Interviewer: The target is a T9SS type A sorting domain-containing protein from Ignavibacteriota: MKSQTNFSLEQNYPNPFNPVTKISFHIPNVGDALYASATLGIYNILGELVTTLINQNLSAGKYEIEFDASNLTSGIYYYRLLTNNFTQTRKMLLVK

The starting antibody Fv, numbered sequentially along each chain (H: heavy, L: light, target residues unprefixed), is: VH: EVQLVESGGGLVQPGGSLRLSCAASGYTFSDYETNWVRQAPGKGLEWMGWILDDDDIPIYADSVKGRFTFSLDTSKSTAYLQMNSLRAEDTAVYYCARNEPPSSFHYWGQGTLVTVSS VL: DIQMTQSPSSLSASVGDRVTITCKASQNINIFLAWYQQKPGKAPKALIYSASTLQSGVPYRFSGSGSGTDFTLTISSLQPEDFATYYCQQLYGMKYTFGQGTKVEIK

Designer: All structures and outcomes here are model predictions, and experiments might show something different.

Interviewer: The first variant has leucine in place of both H:Ser103 and L:Phe32, isoleucine in place of L:Leu91 and arginine in place of L:Gly93. Which way do they push binding?

Designer: Sharply downward, in the prediction. No reliable pose emerges. Before, L:Phe32 in CDR-L1 rests on Leu82 and Thr83, and the L:Gly93 backbone in CDR-L3 hydrogen-bonds to Arg80. Arginine might be repelled there, but no substitution can be singled out.

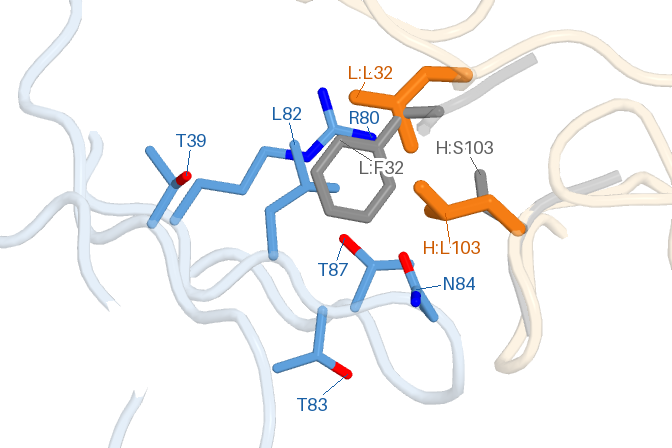
Leucines in place of L:Phe32 and H:Ser103 near Arg80, Leu82 and Thr83, with old side chains gray, new ones orange and target residues blue. The close-ups each come from a single predicted structure, whose polar contacts are dashed; the text goes by what most predictions agree on, which may be fewer bonds.

Interviewer: How do alanine in place of H:Ile57 and threonine in place of H:Pro102 alter recognition?

Designer: Predicted recognition improves greatly, making this the current lead. In CDR-H2, alanine keeps the Ile45 contact and adds a backbone hydrogen bond to Tyr78, while in CDR-H3, threonine loosens contact with Asn85. New hydrogen bonds join H:Glu33 to Thr89 and the H:Pro101 backbone to Thr87's, and H:Asp53 forms a salt bridge with Lys91. Together, the substitutions may let the loops settle against the target's strands.

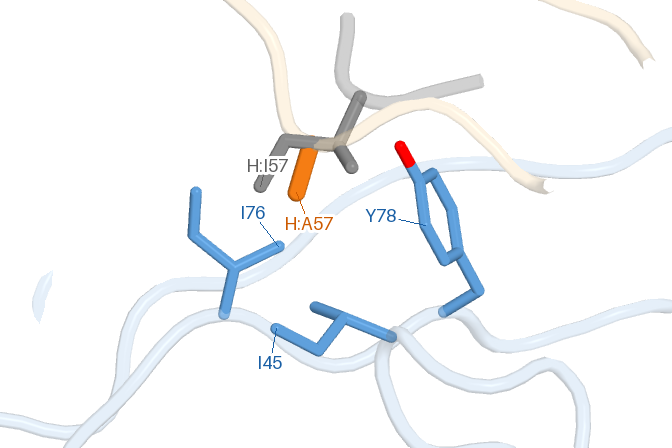
Alanine in place of H:Ile57, with Ile45, Ile76 and Tyr78.

Interviewer: Does valine in place of H:Leu52 reduce binding?

Designer: Yes, the model says it does. This CDR-H2 leucine grazes Tyr78, Thr89 and Arg90. The shorter valine makes no lasting contact, and H:Glu33 loses Thr89.

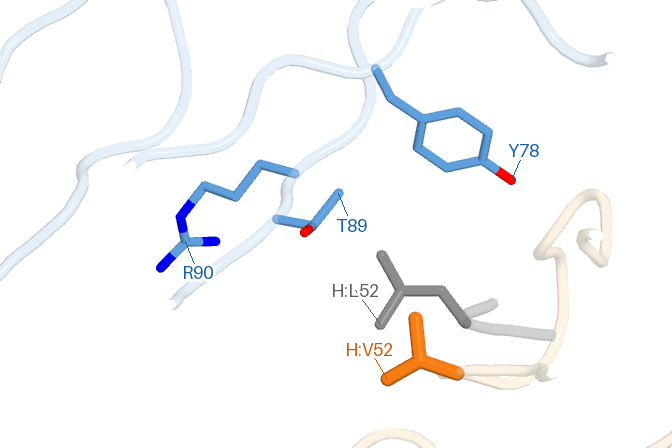
Valine in place of H:Leu52, with Tyr78, Thr89 and Arg90.

Interviewer: What happens with serine in place of H:Leu52 and valine in place of H:Ala57?

Designer: Predicted binding stays about level, so the current lead stands. Serine also loses contact, but the pose shifts, H:Val57 lies against Tyr78, and new light-chain contacts with Asn55 and Thr39 may offset lost polar bonds. Lost reach at H:52 therefore doesn't fully explain the previous result.

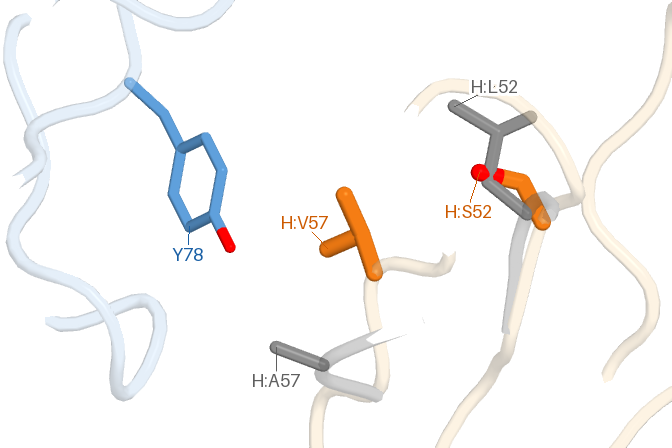
Valine in place of H:Ala57 and serine in place of H:Leu52 near Tyr78, with the old binder overlaid on the new pose.

Interviewer: Tell me plainly whether valine in place of H:Ile59, with asparagine in place of L:Tyr92, helps or harms.

Designer: It harms predicted binding badly. The CDR-H2 isoleucine covers Ile45, Gly47 and Tyr78, whereas valine only brushes Leu46. In CDR-L3, asparagine gives up most of tyrosine's contact with Leu82. The pose moves, perhaps because two nonpolar supports shrink at once.

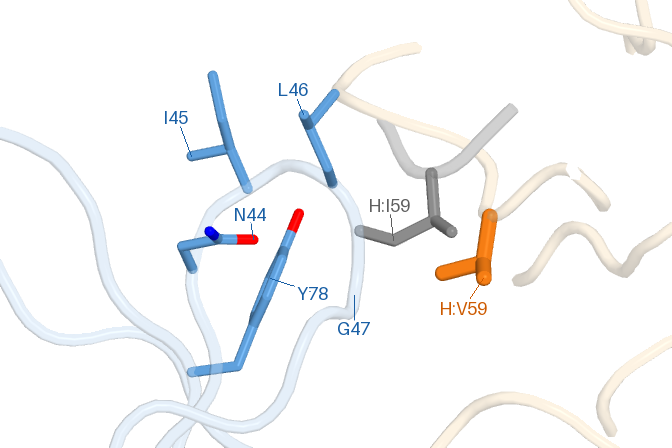
Valine in place of H:Ile59, with Ile45, Leu46, Gly47 and Tyr78.

Interviewer: Is binding impaired by glutamate in place of H:Pro58 and phenylalanine in place of L:Tyr49?

Designer: No, it's predicted to be roughly preserved, and we keep the current lead. The backbone bond to Tyr78 passes from H:Ala57 to H:Glu58, while framework position L:49 loses only a faint touch on Asn85. Other polar bonds come and go.

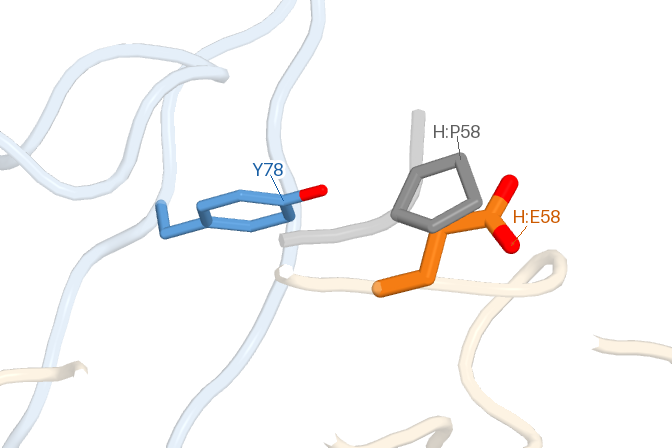
Glutamate in place of H:Pro58, beside Tyr78.

Interviewer: Where do tyrosine in place of H:Trp50 and tryptophan in place of H:Ile59 send binding?

Designer: Downward, as modelled. In CDR-H2, H:50 trades packing against Tyr78 for a hydrogen bond to Arg80, and the bulkier H:59 contacts Leu46 instead of Ile45. The H:Glu33–Thr89 and H:Asp53–Lys91 links vanish, but they also do in the level variants, so the cause is unclear.

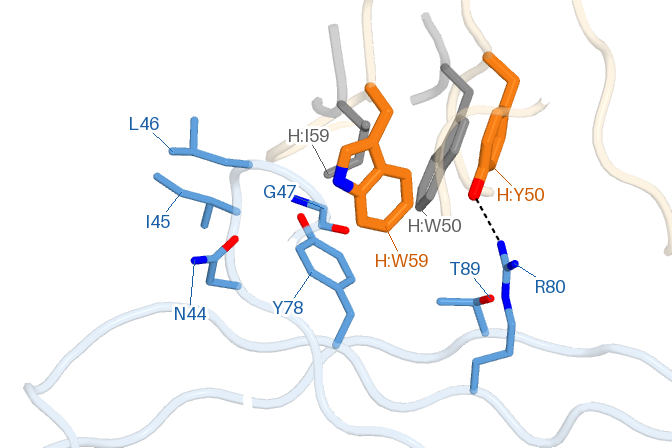
Tryptophan in place of H:Ile59 and tyrosine in place of H:Trp50, with Leu46, Tyr78 and Arg80.

Interviewer: How does glutamate in place of H:Pro101 affect recognition?

Designer: Computed recognition improves, and this becomes the current lead. The CDR-H3 backbone keeps its bond to Thr87, and glutamate adds contact with Phe86, plausibly through its side-chain carbons. H:Leu52 also settles onto Tyr78 and Arg90.

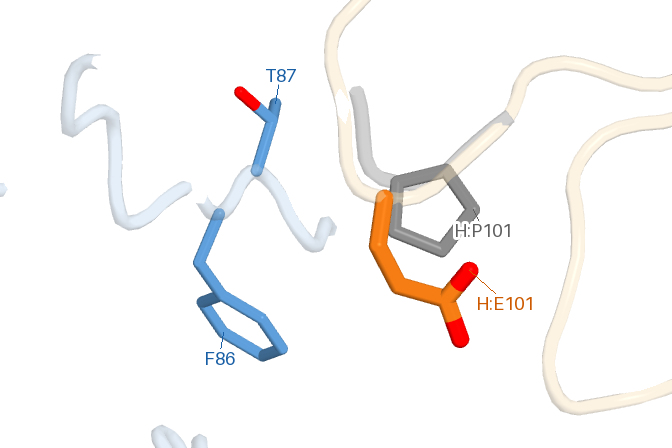
Glutamate in place of H:Pro101, with Phe86 and Thr87.

Interviewer: Take threonine in place of H:Asp31 and tryptophan in place of each of H:Glu33, H:Asp56 and L:Lys95. Is binding reduced?

Designer: Yes, drastically in the model, which finds no dependable pose. H:Glu33 in CDR-H1 had engaged Arg80 and Thr89, while the others touched the target lightly. Removing three acids near a basic surface could hurt, as could adding three large rings.

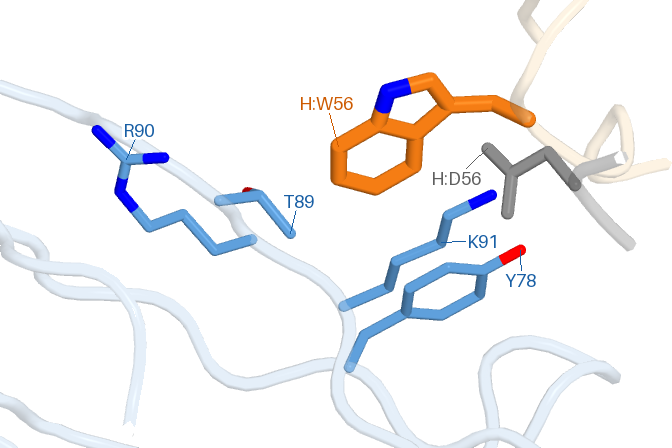
Tryptophan in place of H:Asp56, with Tyr78, Arg90 and Lys91.

Interviewer: What happens with valine in place of H:Pro58, asparagine in place of H:Glu100, phenylalanine in place of L:Gly93 and leucine in place of L:Met94?

Designer: Binding likely goes up, and all four enter the current lead. H:Val58 takes over the backbone bond to Tyr78, possibly because it has the amide hydrogen proline lacks. L:Leu94 keeps methionine's contacts with Tyr43, Gly47 and Arg80, though not Tyr78. H:Asn100 and L:Phe93 make no stable contact. H:Asp31 gains a salt bridge to Arg90 as H:Glu33 loses its bridge to Arg80. The credit can't be divided.

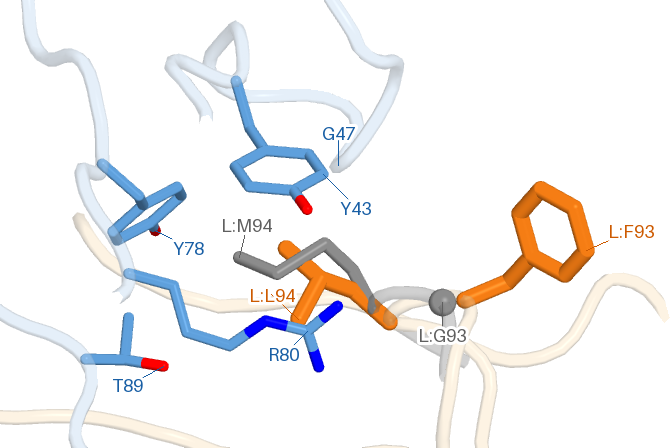
Leucine in place of L:Met94 and phenylalanine in place of L:Gly93, with Tyr43, Gly47 and Arg80.

Interviewer: Do aspartate in place of H:Val58 and tryptophan in place of L:Leu94 help or harm?

Designer: They do severe harm, by prediction. H:58 loses its bond to Tyr78, although tryptophan extends the CDR-L3 contacts to Tyr78 and Thr89. Crowding is possible, but charge alone is a weak explanation, since glutamate at H:58 was tolerated earlier.

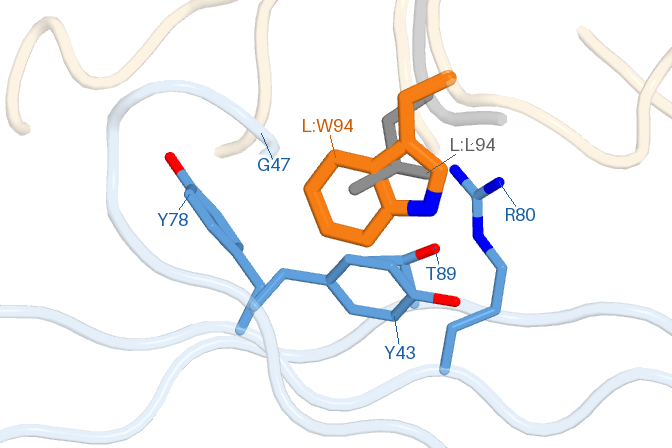
Tryptophan in place of L:Leu94, with Tyr43, Tyr78, Arg80 and Thr89.

Interviewer: Now leucine in place of H:Asp31, tyrosine in place of H:Trp50, phenylalanine in place of H:Leu52 and asparagine in place of L:Ile31. Is binding impaired?

Designer: Yes, heavily impaired in the model. Leucine cannot keep the salt bridge to Arg90, both H:50 and H:52 leave Tyr78, and H:Asp53 releases Lys91. New hydrogen bonds to Asn84, including one from L:Asn31, apparently don't compensate.

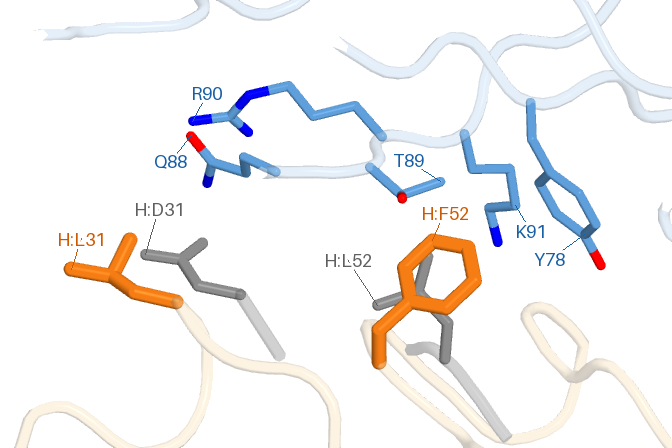
Phenylalanine in place of H:Leu52 and leucine in place of H:Asp31, with Tyr78, Thr89 and Arg90.

Interviewer: In which direction does lysine in place of H:Leu52 move binding?

Designer: The prediction points downward. Lysine hydrogen-bonds to the Thr89 backbone but surrenders leucine's packing against Tyr78, Thr89 and Arg90. The H:Asp31–Arg90 and H:Asp53–Lys91 salt bridges also break, suggesting that positive charge suits this spot poorly.

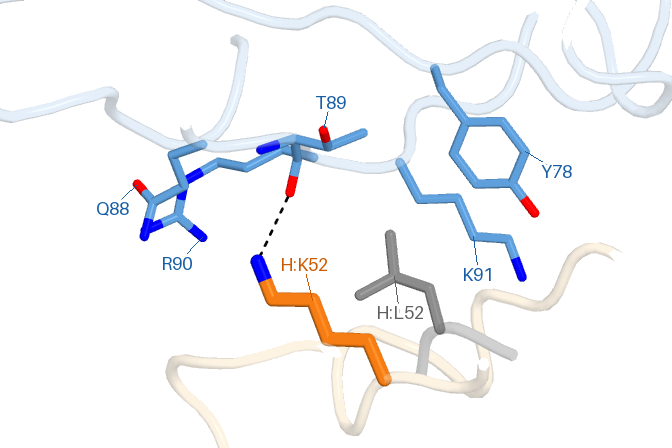
Lysine in place of H:Leu52, with Tyr78, Thr89, Arg90 and Lys91.

Interviewer: How does recognition change with aspartate in place of H:Glu101, tryptophan in place of L:Tyr49, phenylalanine in place of L:Tyr92 and arginine in place of L:Leu94?

Designer: Predicted recognition worsens greatly, leaving no trustworthy pose. Arginine would put positive charge where leucine lay against Arg80, and the shorter aspartate might miss Phe86. Neither is tested alone.

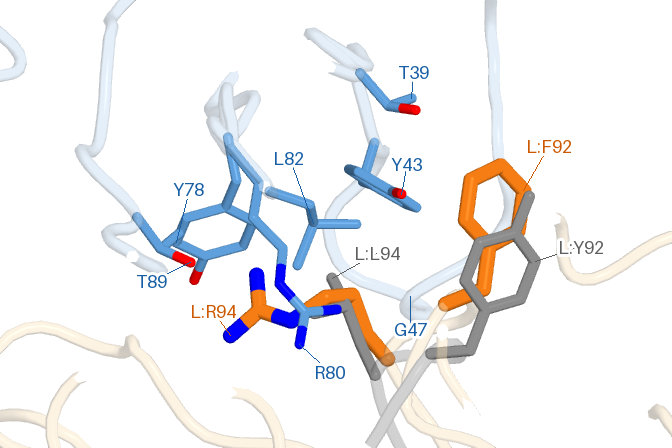
Arginine in place of L:Leu94 and phenylalanine in place of L:Tyr92, with Tyr43, Arg80 and Leu82.

Interviewer: Do tyrosine in place of H:Trp50, methionine in place of H:Ile59, alanine in place of H:Ser103 and threonine in place of L:Ile31 reduce binding?

Designer: Yes, a steep drop is predicted, again without a credible pose. H:Trp50, H:Ile59 and L:Ile31 had rested on Tyr78, Leu46 and Asn84 respectively. Every variant with H:Tyr50 has fared worse, though always alongside other substitutions.

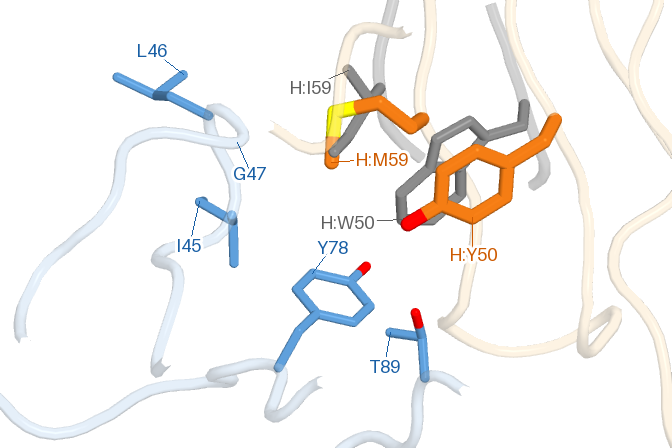
Methionine in place of H:Ile59 and tyrosine in place of H:Trp50, with Leu46 and Tyr78.

Interviewer: What happens to binding with phenylalanine in place of H:Asp54?

Designer: It likely falls a long way. This CDR-H2 aspartate lies against Lys91 and forms a salt bridge with it, whereas the uncharged ring merely skims Gln11 and Arg90. H:Asp31 loses Arg90, and H:Leu52 leaves Tyr78 and Thr89, so that charge pair may anchor the loop.

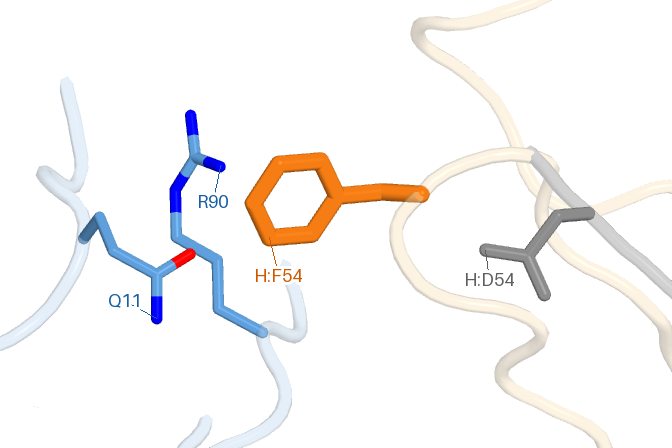
Phenylalanine in place of H:Asp54 near Gln11 and Arg90, with the old binder overlaid on the new pose.

Interviewer: Which design comes out best?

Designer: The current lead, carrying H:Ala57, H:Val58, H:Asn100, H:Glu101, H:Thr102, L:Phe93 and L:Leu94. It has a confidently modelled interface and far better predicted binding than the start: VH: EVQLVESGGGLVQPGGSLRLSCAASGYTFSDYETNWVRQAPGKGLEWMGWILDDDDAVIYADSVKGRFTFSLDTSKSTAYLQMNSLRAEDTAVYYCARNNETSSFHYWGQGTLVTVSS VL: DIQMTQSPSSLSASVGDRVTITCKASQNINIFLAWYQQKPGKAPKALIYSASTLQSGVPYRFSGSGSGTDFTLTISSLQPEDFATYYCQQLYFLKYTFGQGTKVEIK

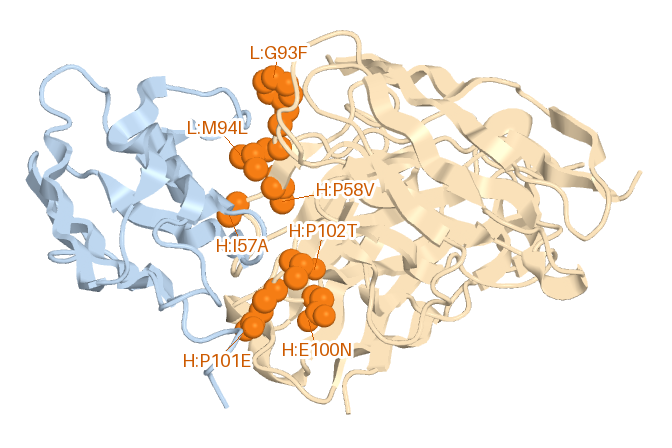
The final complex, with the target pale blue, the binder pale orange and side chains that differ from the start as orange spheres.

Interviewer: So what does this target want from a binder?

Designer: The predictions favor acids facing its basic strand: H:Asp31 at Arg90, H:Asp53 at Lys91 and, most clearly, H:Asp54 at Lys91 too. They favor nonpolar cover for Tyr78 from H:Trp50, H:Leu52 and a small H:Ala57, with H:Ile59 on Leu46 and L:Leu94 against Tyr43, Gly47 and Arg80. Aromatic L:Phe32 and L:Tyr92 cover Leu82, L:Ile31 meets Asn84, and glutamate beats proline at H:101, beside Phe86. Hydrogen bonds complete the fit: H:Glu33 to Thr89, and the backbones of H:58 to Tyr78, H:101 to Thr87, and L:91 and L:92 to Arg80.

The predictions argue against removing the H:Asp54 charge or putting valine or lysine at H:52. Less certainly, since these came with other substitutions, they discourage replacing H:Trp50 or H:Ile59, and putting tryptophan or arginine at L:94.